Biochemist: Which surface does this nanobody cover? The target is a gamma-butyrobetaine hydroxylase-like N-terminal domain-containing protein from Planctomycetia, possibly just one domain of it.

The target sequence: MDAPKSIEASRDDRELRITWNDGHQSAYGFKYLREQCQCAQCVDEITGELLLDPDSVPTDIQINDAKLVGNYALKIIWSNGHDTGLYTWIRLRELCHSSTGQQPPTGTDD

The starting nanobody: QVKLEESGGGLVQAGGSLRLSCAASGRTSSIDEVGWFRQTPGKERELVAAIEMSDGDTHYADSVKGRFTISRDNAKSTVYLQMNSLKPEDTAVYYCAALNRRPLSLYWGPGTQVTVSS

Backbone model:
Amino acid sequence: MDAPKSIEASRDDRELRITWNDGHQSAYGFKYLREQCQCAQCVDEITGELLLDPDSVPTDIQINDAKLVGNYALKIIWSNGHDTGLYTWIRLRELCHSSTGQQPPTGTDD
Amino acid sequence: QVKLEESGGGLVQAGGSLRLSCAASGRTSSIDEVGWFRQTPGKERELVAAIEMSDGDTHYADSVKGRFTISRDNAKSTVYLQMNSLKPEDTAVYYCAALNRRPLSLYWGPGTQVTVSS
Repeated sequence: MDAPKSIEASRDDRELRITWNDGHQSAYGFKYLREQCQCAQCVDEITGELLLDPDSVPTDIQINDAKLVGNYALKIIWSNGHDTGLYTWIRLRELCHSSTGQQPPTGTDD
Repeated sequence: QVKLEESGGGLVQAGGSLRLSCAASGRTSSIDEVGWFRQTPGKERELVAAIEMSDGDTHYADSVKGRFTISRDNAKSTVYLQMNSLKPEDTAVYYCAALNRRPLSLYWGPGTQVTVSS
């Protein structure tokens, strides 16, 4: 499993950028990344139901702080106070494929 | 902006000790936290130990508590991992990582191999 070579956030572009050890590069908008949080406040642990209201996430949300935590994760502390989000290296790579992955042939989501 | 280089890896017998070094260059005054990670083939990198550069606070994976110690040398911009009572399951490539929080960035060193023979 590939690991990140570097991670850099841009406040001006409102995105997190990752360079991976295989040379792939990915970028995640902050709002998108916040919406993808899988902590117990955002996703029901039993049903998998989305508890987070996407409209409650500000379009200008920022990363205020971060910590290295657990075995393979980055904890992100968001500017709106949300601080329970852990992002594993595997999760971030999966989100890269989803956010930059194969779009439907019609391009309906772009 | 920050460059890291690990050293001190090698082959050691079970029960032995190694001391890894992570030398930082560049904008080292901006580093907020340094962590040591390890990786075996086919698995994710696992955090082993981390040190908060502002107050020296540390934390460790349960699998290494009591055996590994992370420390820093303020004068040399270097972070160390003292590994004692090594076990074959400690065999891995060990990476240091530097976290800057404002703006957020994380950089890794190229890694150093530690091999513990039974």

Structural biologist: Mainly the target's N-terminal stretch through Ala9 and the segment from Ile63 to Tyr72, each partly strand. The binder's CDR3 runs along the first and reaches across to the second, while framework residues meet the target's Leu68, Trp89 and nearby loops. Numbering is sequential along each chain, with no antibody scheme. Every structure and every effect on binding here is computed, not measured.

Biochemist: Each mutant is compared with the baseline, the best design so far. Is S105R, in CDR3, predicted to give the target a stronger partner?

Structural biologist: No, a weaker one. The binder's Ser105 rests against the target's Glu8. Arginine could in principle pair with that acid, but the mutant has no reliable placement on the target, so contacts don't explain the loss. The starting design remains the baseline.

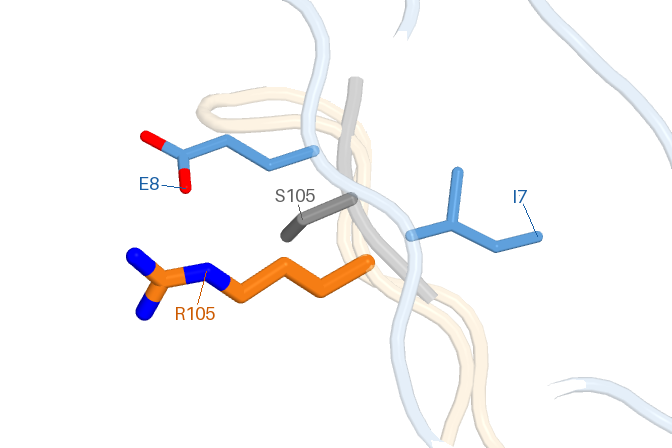
S105R beside the target's Ile7 and Glu8, with the old side chain gray, the new one orange and target residues blue. These views use one predicted model apiece and draw its polar contacts as dashes; the description keeps to bonds found in a majority of the models.

Biochemist: After G35Y+L99M, is the binder expected to bind more or less avidly?

Structural biologist: More avidly, it seems, and both mutations enter the baseline. In CDR1, Gly35 only grazes the target's Leu68, whereas tyrosine lies against it. In CDR3, Met99 keeps leucine's contact with the target's Ala66 and trades Lys67 for Leu68. The binder's Glu33 lets go of Leu68, and its Glu44 leaves Tyr72 and hydrogen-bonds to the Met1 backbone. Better burial of the hydrophobic Leu68 may explain the gain, though this mutant can't divide the credit.

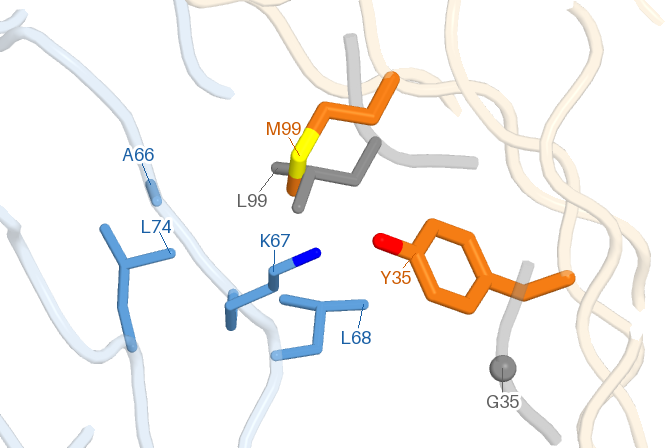
G35Y+L99M with the target's Ala66, Lys67, Leu68 and Leu74.

Biochemist: Would Y35V be a step backward in the predictions?

Structural biologist: Yes, modelled binding worsens, and the binder's position becomes uncertain. Valine is hydrophobic too, but probably too short to cover the target's Leu68 as the tyrosine ring does.

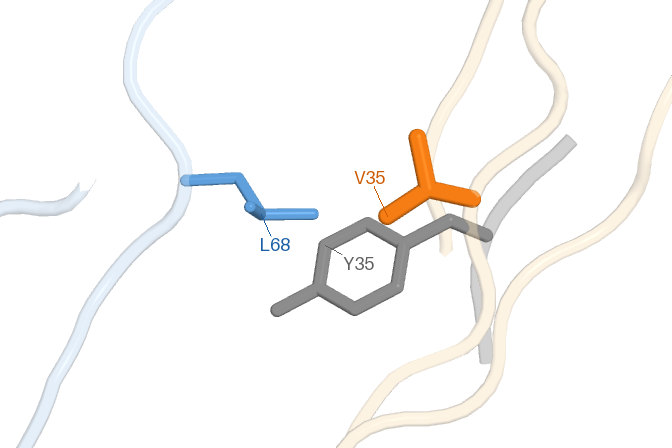
Y35V next to the target's Leu68.

Biochemist: If S105N were the only difference from the baseline, would predicted binding remain the same?

Structural biologist: No, it would be expected to decrease. Asparagine adds bulk beside the target's Glu8 without a complementary charge, but with no dependable complex to inspect, the cause stays unclear.

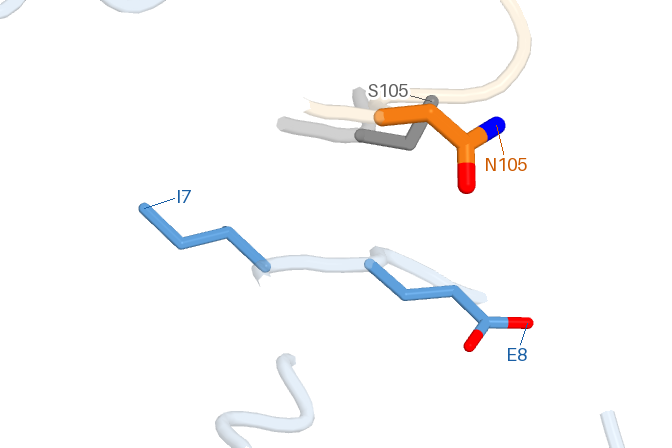
S105N with the target's Ile7 and Glu8.

Biochemist: Does the L104S mutant lose computed affinity?

Structural biologist: Yes, a great deal is predicted to be lost. Leu104, in CDR3, hydrogen-bonds backbone to backbone with the target's Ala9 and sets its side chain against Ile63 and Ala66, linking the two segments. Serine would probably leave that nonpolar patch unfilled, and the mutant finds no settled position.

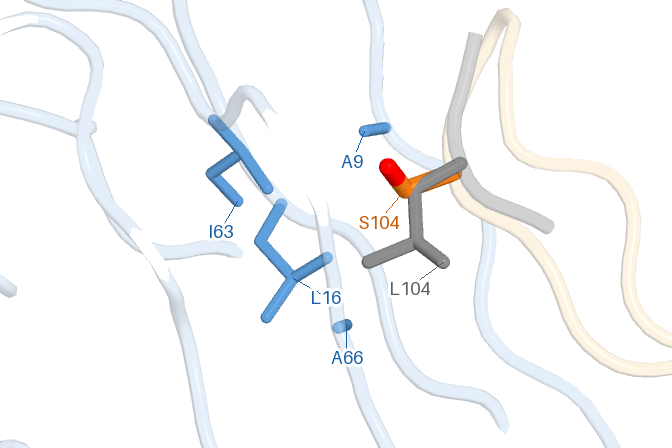
L104S laid onto the baseline's pose, with the target's Ala9, Leu16, Ile63 and Ala66.

Biochemist: Does Y35G+R101S render the binder less effective in the model?

Structural biologist: Yes, far less, with no trustworthy complex predicted. It removes the ring on the target's Leu68 along with CDR3's Arg101, which forms a salt bridge with the target's Asp65 but also lies near the like-charged Lys67. Either mutation could be responsible.

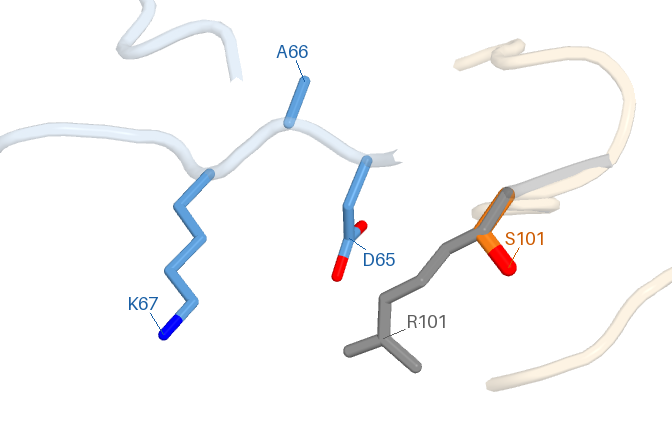
R101S near the target's Asp65, Ala66 and Lys67.

Biochemist: Is R102D predicted to give the target a stronger partner?

Structural biologist: No, an equivalent one. The binder's Arg102 only brushes the target's Asn64, while aspartate forms a salt bridge with Arg11. Perhaps a pair at the edge of the interface gains little over contact with water. The baseline keeps arginine.

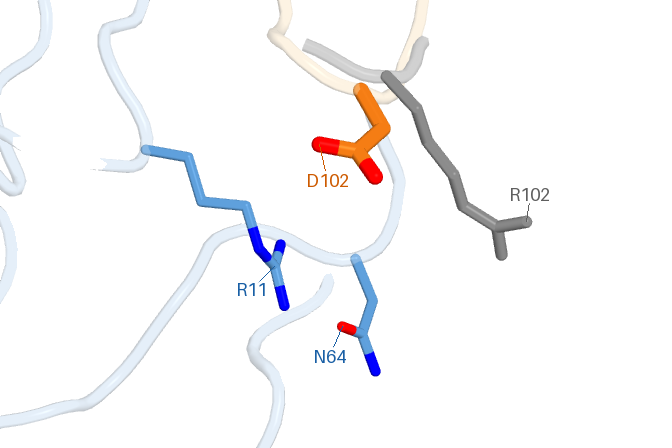
R102D with the target's Arg11 and Asn64.

Biochemist: After P103Y+Y107I, is modelled binding more or less avid?

Structural biologist: Much less avid, it seems, and the docking is unresolved. The binder's Pro103 just skims the target's Ala9, and Tyr107 has no consistent partner in this baseline, so lost contacts explain little. Either residue might help shape CDR3, proline by restricting its backbone.

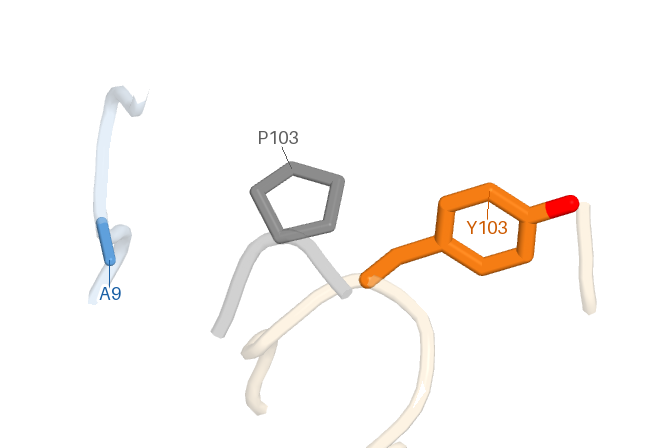
P103Y beside the target's Ala9.

Biochemist: Would L106Y+Y107N be a predicted step backward?

Structural biologist: Yes, a large one, leaving no clear binding mode. The binder's Leu106 pairs its backbone with the target's Ile7 and leans on that residue. Tyrosine may be too bulky there, but the simultaneous change at 107 prevents assigning blame.

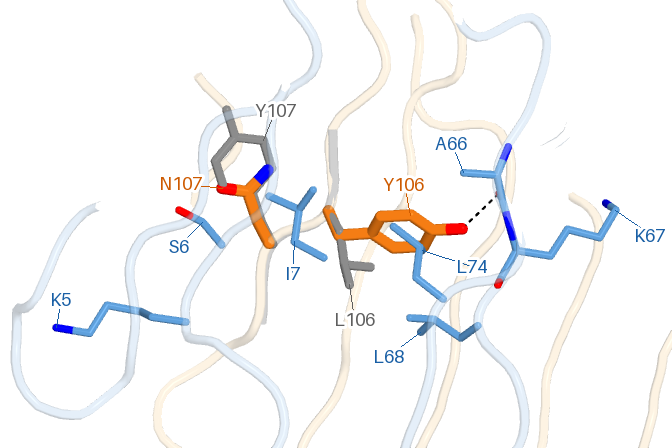
L106Y+Y107N with target residues including Lys5, Ser6, Ile7 and Leu68.

Biochemist: With Y107W as the only difference, would computed binding remain the same?

Structural biologist: No, it is predicted to decrease, and the placement becomes doubtful. Since the binder's Tyr107 makes no lasting target contact, the interface doesn't account for this. The larger ring may disturb the loop itself.

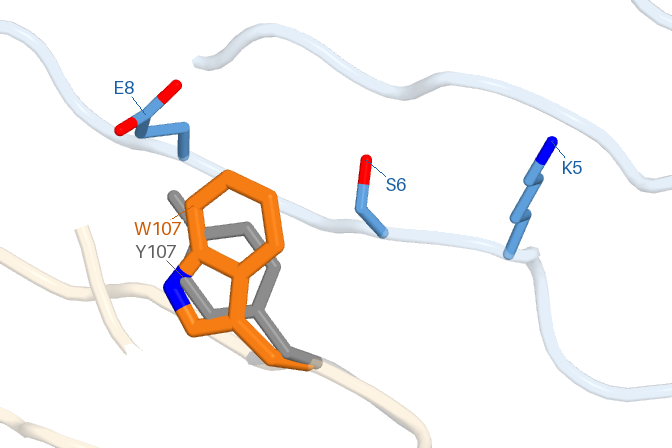
Y107W near the target's Lys5, Ser6 and Glu8.

Biochemist: Does the L104N mutant lose predicted affinity?

Structural biologist: Yes, the computed loss is large, with no stable arrangement emerging. Asparagine is close to leucine in size but would put a polar amide against the target's Ile63 and Ala66. That suggests filling the space isn't enough.

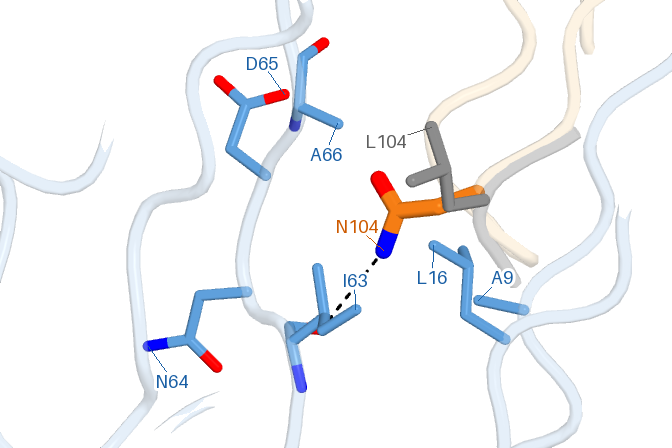
L104N among target residues including Ala9, Leu16, Ile63 and Ala66.

Biochemist: Does Y35G alone render the binder less effective in the predictions?

Structural biologist: Yes, far less, and it can't be placed reliably. The binder's Met99 is still present, so it evidently can't replace the ring on the target's Leu68. This supports Tyr35 as a key part of the earlier gain. It also means Y35G could account for the drop with Y35G+R101S, leaving Arg101's importance open.

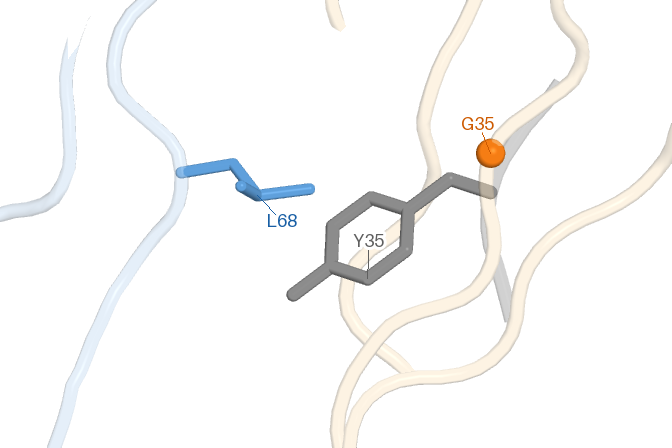
Y35G beside the target's Leu68.

Biochemist: Is L104D expected to give the target a stronger partner?

Structural biologist: No, a far weaker one, without a credible docking. Aspartate would have to shed water to sit against the target's Ile63 and Ala66, and the nearby Asp65 might repel it.

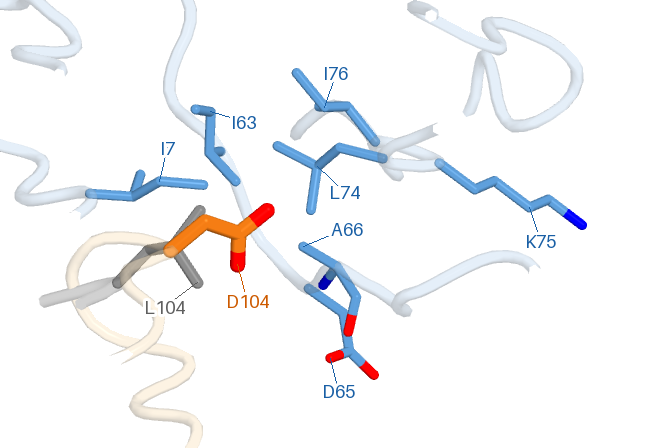
L104D laid onto the baseline's pose, with target residues including Ile63, Asp65 and Ala66.

Biochemist: After L104R, is the binder predicted to bind more or less avidly?

Structural biologist: Far less avidly, it seems, and its orientation is again undefined. With the opposite charge faring badly too, the likely problem is burying any charge where leucine meets the target's Ile63 and Ala66.

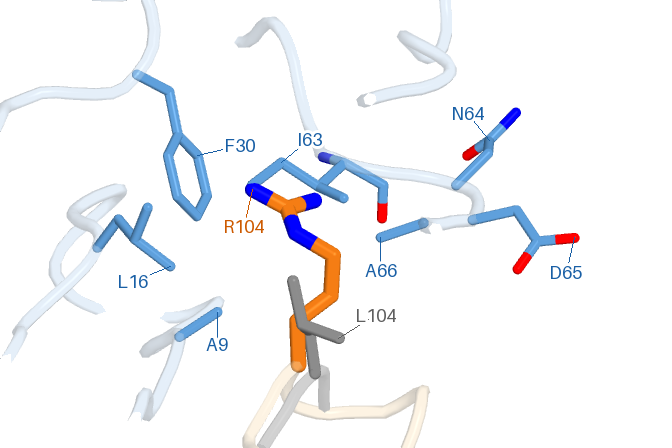
L104R laid onto the baseline's pose, with target residues including Ala9, Ile63 and Ala66.

Biochemist: Would S105R be a step backward for the present baseline, as modelled?

Structural biologist: No, a large predicted step forward, and it joins the baseline. The binder's Arg105 keeps serine's contact with the target's Glu8 and adds a salt bridge to it. Elsewhere, the binder's Asp32 and Glu52 pair with the target's Lys67, although Asp32 also nears the like-charged Asp65, and Arg101 loses its bridge to Asp65.

Biochemist: Why does the same mutation lower predicted binding in the starting design?

Structural biologist: The backgrounds differ only by G35Y+L99M. Possibly the firmer hold on the target's Leu68 positions the binder so that arginine can use Glu8. A mutation's value can depend on the rest of the interface.

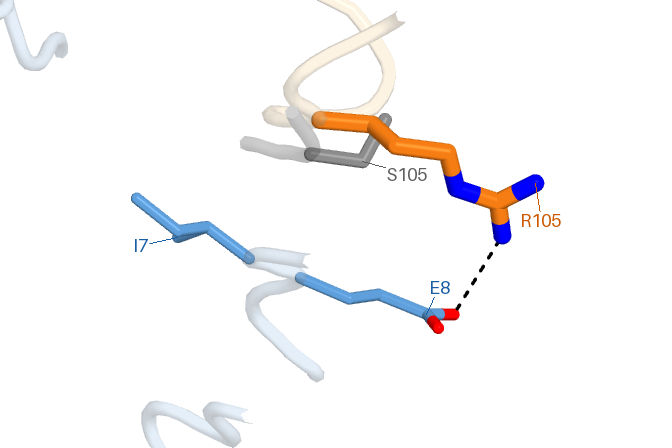
S105R with the target's Ile7 and Glu8.

Biochemist: If L104F were the only difference from this baseline, would predicted binding remain the same?

Structural biologist: No, it would be expected to fall sharply, with no convincing complex. The binder's Leu104 now fits among the target's Ala9, Ile63, Asp65 and Ala66. Phenylalanine is hydrophobic, but its broad, rigid ring probably doesn't fit. The site appears to select for shape as well as nonpolar character.

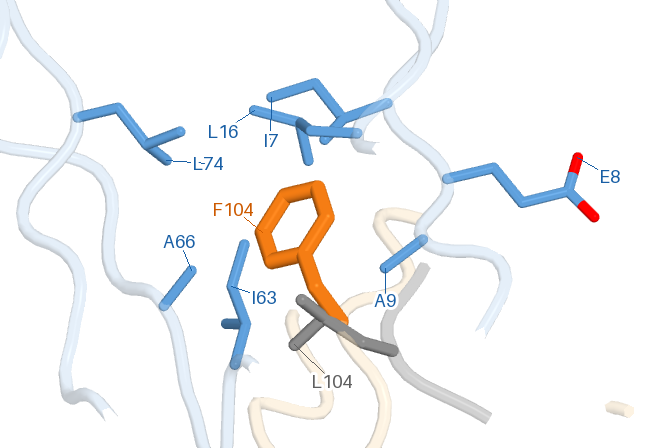
L104F laid onto the baseline's pose, with target residues including Ala9, Leu16, Ile63 and Ala66.

Biochemist: Does the E33H mutant lose computed affinity?

Structural biologist: No, it is predicted to gain a great deal, and it becomes the baseline. In CDR1, Glu33 forms a salt bridge with the target's Lys67. Histidine instead lies against Asp65 and Lys67, hydrogen-bonding to Asp65 and the Ala66 backbone. The binder's Asp32 also loses its bridge to Lys67 and Met99 leaves Leu68, while Arg101 meets Asn64, Leu47 hydrogen-bonds to Asn71 and Arg102 nears the like-charged Arg11. A snug ring with hydrogen bonds, and one acid fewer near Asp65, probably outweigh the lost charge pairs.

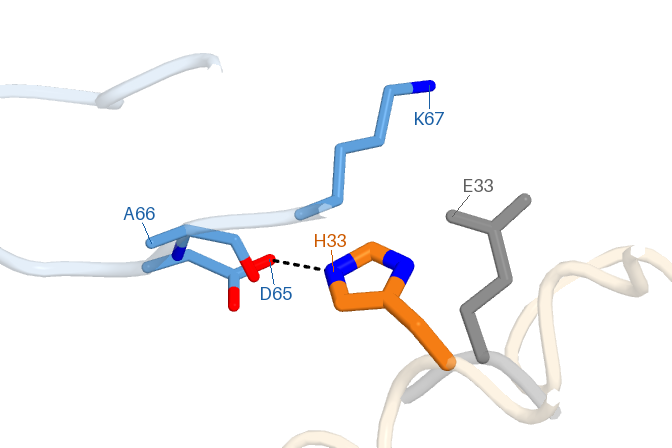
E33H with the target's Asp65, Ala66 and Lys67.

Biochemist: Does L106K render the binder less effective in the model?

Structural biologist: Yes, far less, and no definite placement survives. Lysine could still offer backbone hydrogen bonds to the target's Ile7, so the likelier trouble is a charged side chain replacing leucine against a hydrophobic one.

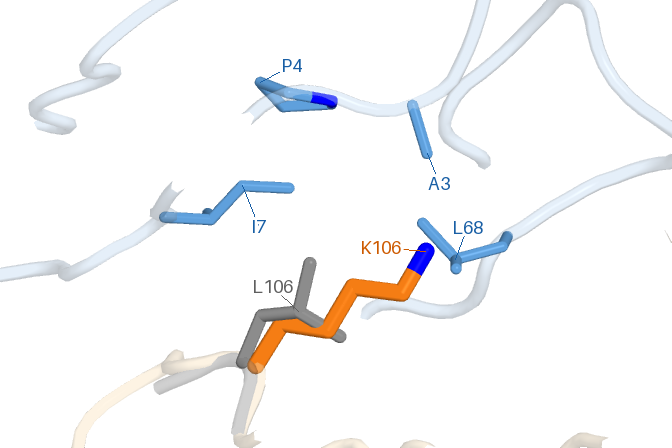
L106K laid onto the baseline's pose, with the target's Ala3, Pro4, Ile7 and Leu68.

Biochemist: Is D32F+R102Y predicted to give the target a stronger partner?

Structural biologist: No, an equivalent one, so neither mutation is kept. The pair removes like-charge approaches between the binder's Asp32 and the target's Asp65, and between the binder's Arg102 and the target's Arg11. But Phe32 finds no regular partner, and Tyr102 hardly reaches the target's Asn64. The binder's Arg101 leaves Asn64 and regains its bridge to Asp65, while His33 loses its bond to the Ala66 backbone. These changes may simply offset one another.

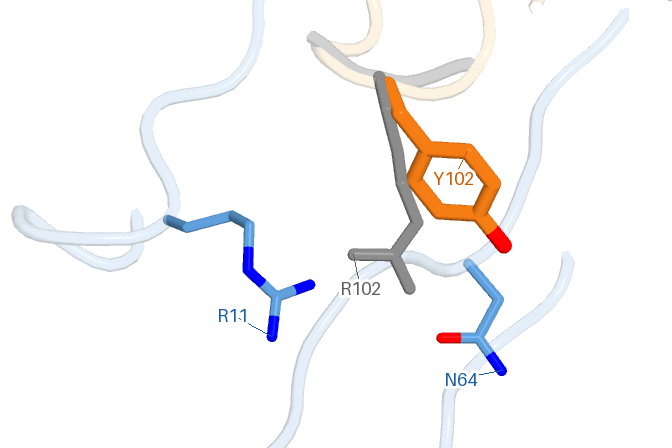
R102Y near the target's Arg11 and Asn64.

Biochemist: Which design comes out best overall?

Structural biologist: The one carrying E33H+G35Y+L99M+S105R. Its interface is confidently modelled, and its predicted binding is far better than the starting design's.

Its sequence: QVKLEESGGGLVQAGGSLRLSCAASGRTSSIDHVYWFRQTPGKERELVAAIEMSDGDTHYADSVKGRFTISRDNAKSTVYLQMNSLKPEDTAVYYCAAMNRRPLRLYWGPGTQVTVSS

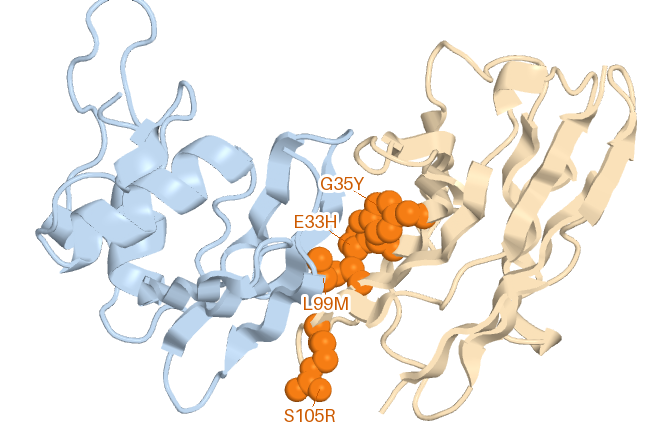
The whole final complex, with the target pale blue, the binder pale orange and side chains that differ from the start as orange spheres.

Biochemist: What does this target want from a binder?

Structural biologist: The predictions favor a CDR3 whose backbone pairs with the target's Ile7 and Ala9, with leucines at binder positions 104 and 106 supplying nonpolar packing. They favor tyrosine at 35 to cover the target's Leu68 and hydrogen-bond to its backbone, alongside the binder's Phe37. Met99 sits on the target's Ala66, though its own benefit is unestablished. With that core in place, they favor arginine at 105 for the target's Glu8, and histidine at 33 for Asp65, Ala66 and Lys67.

They disfavor small side chains at binder position 35, polar, charged or aromatic ones at 104, lysine at 106, asparagine at 105 and tryptophan at 107. Positions 32 and 102 look tolerant, but adding a salt bridge or removing repulsion there brings no predicted gain. Close packing and backbone pairing appear to come first, with charge pairs helping only in the right setting.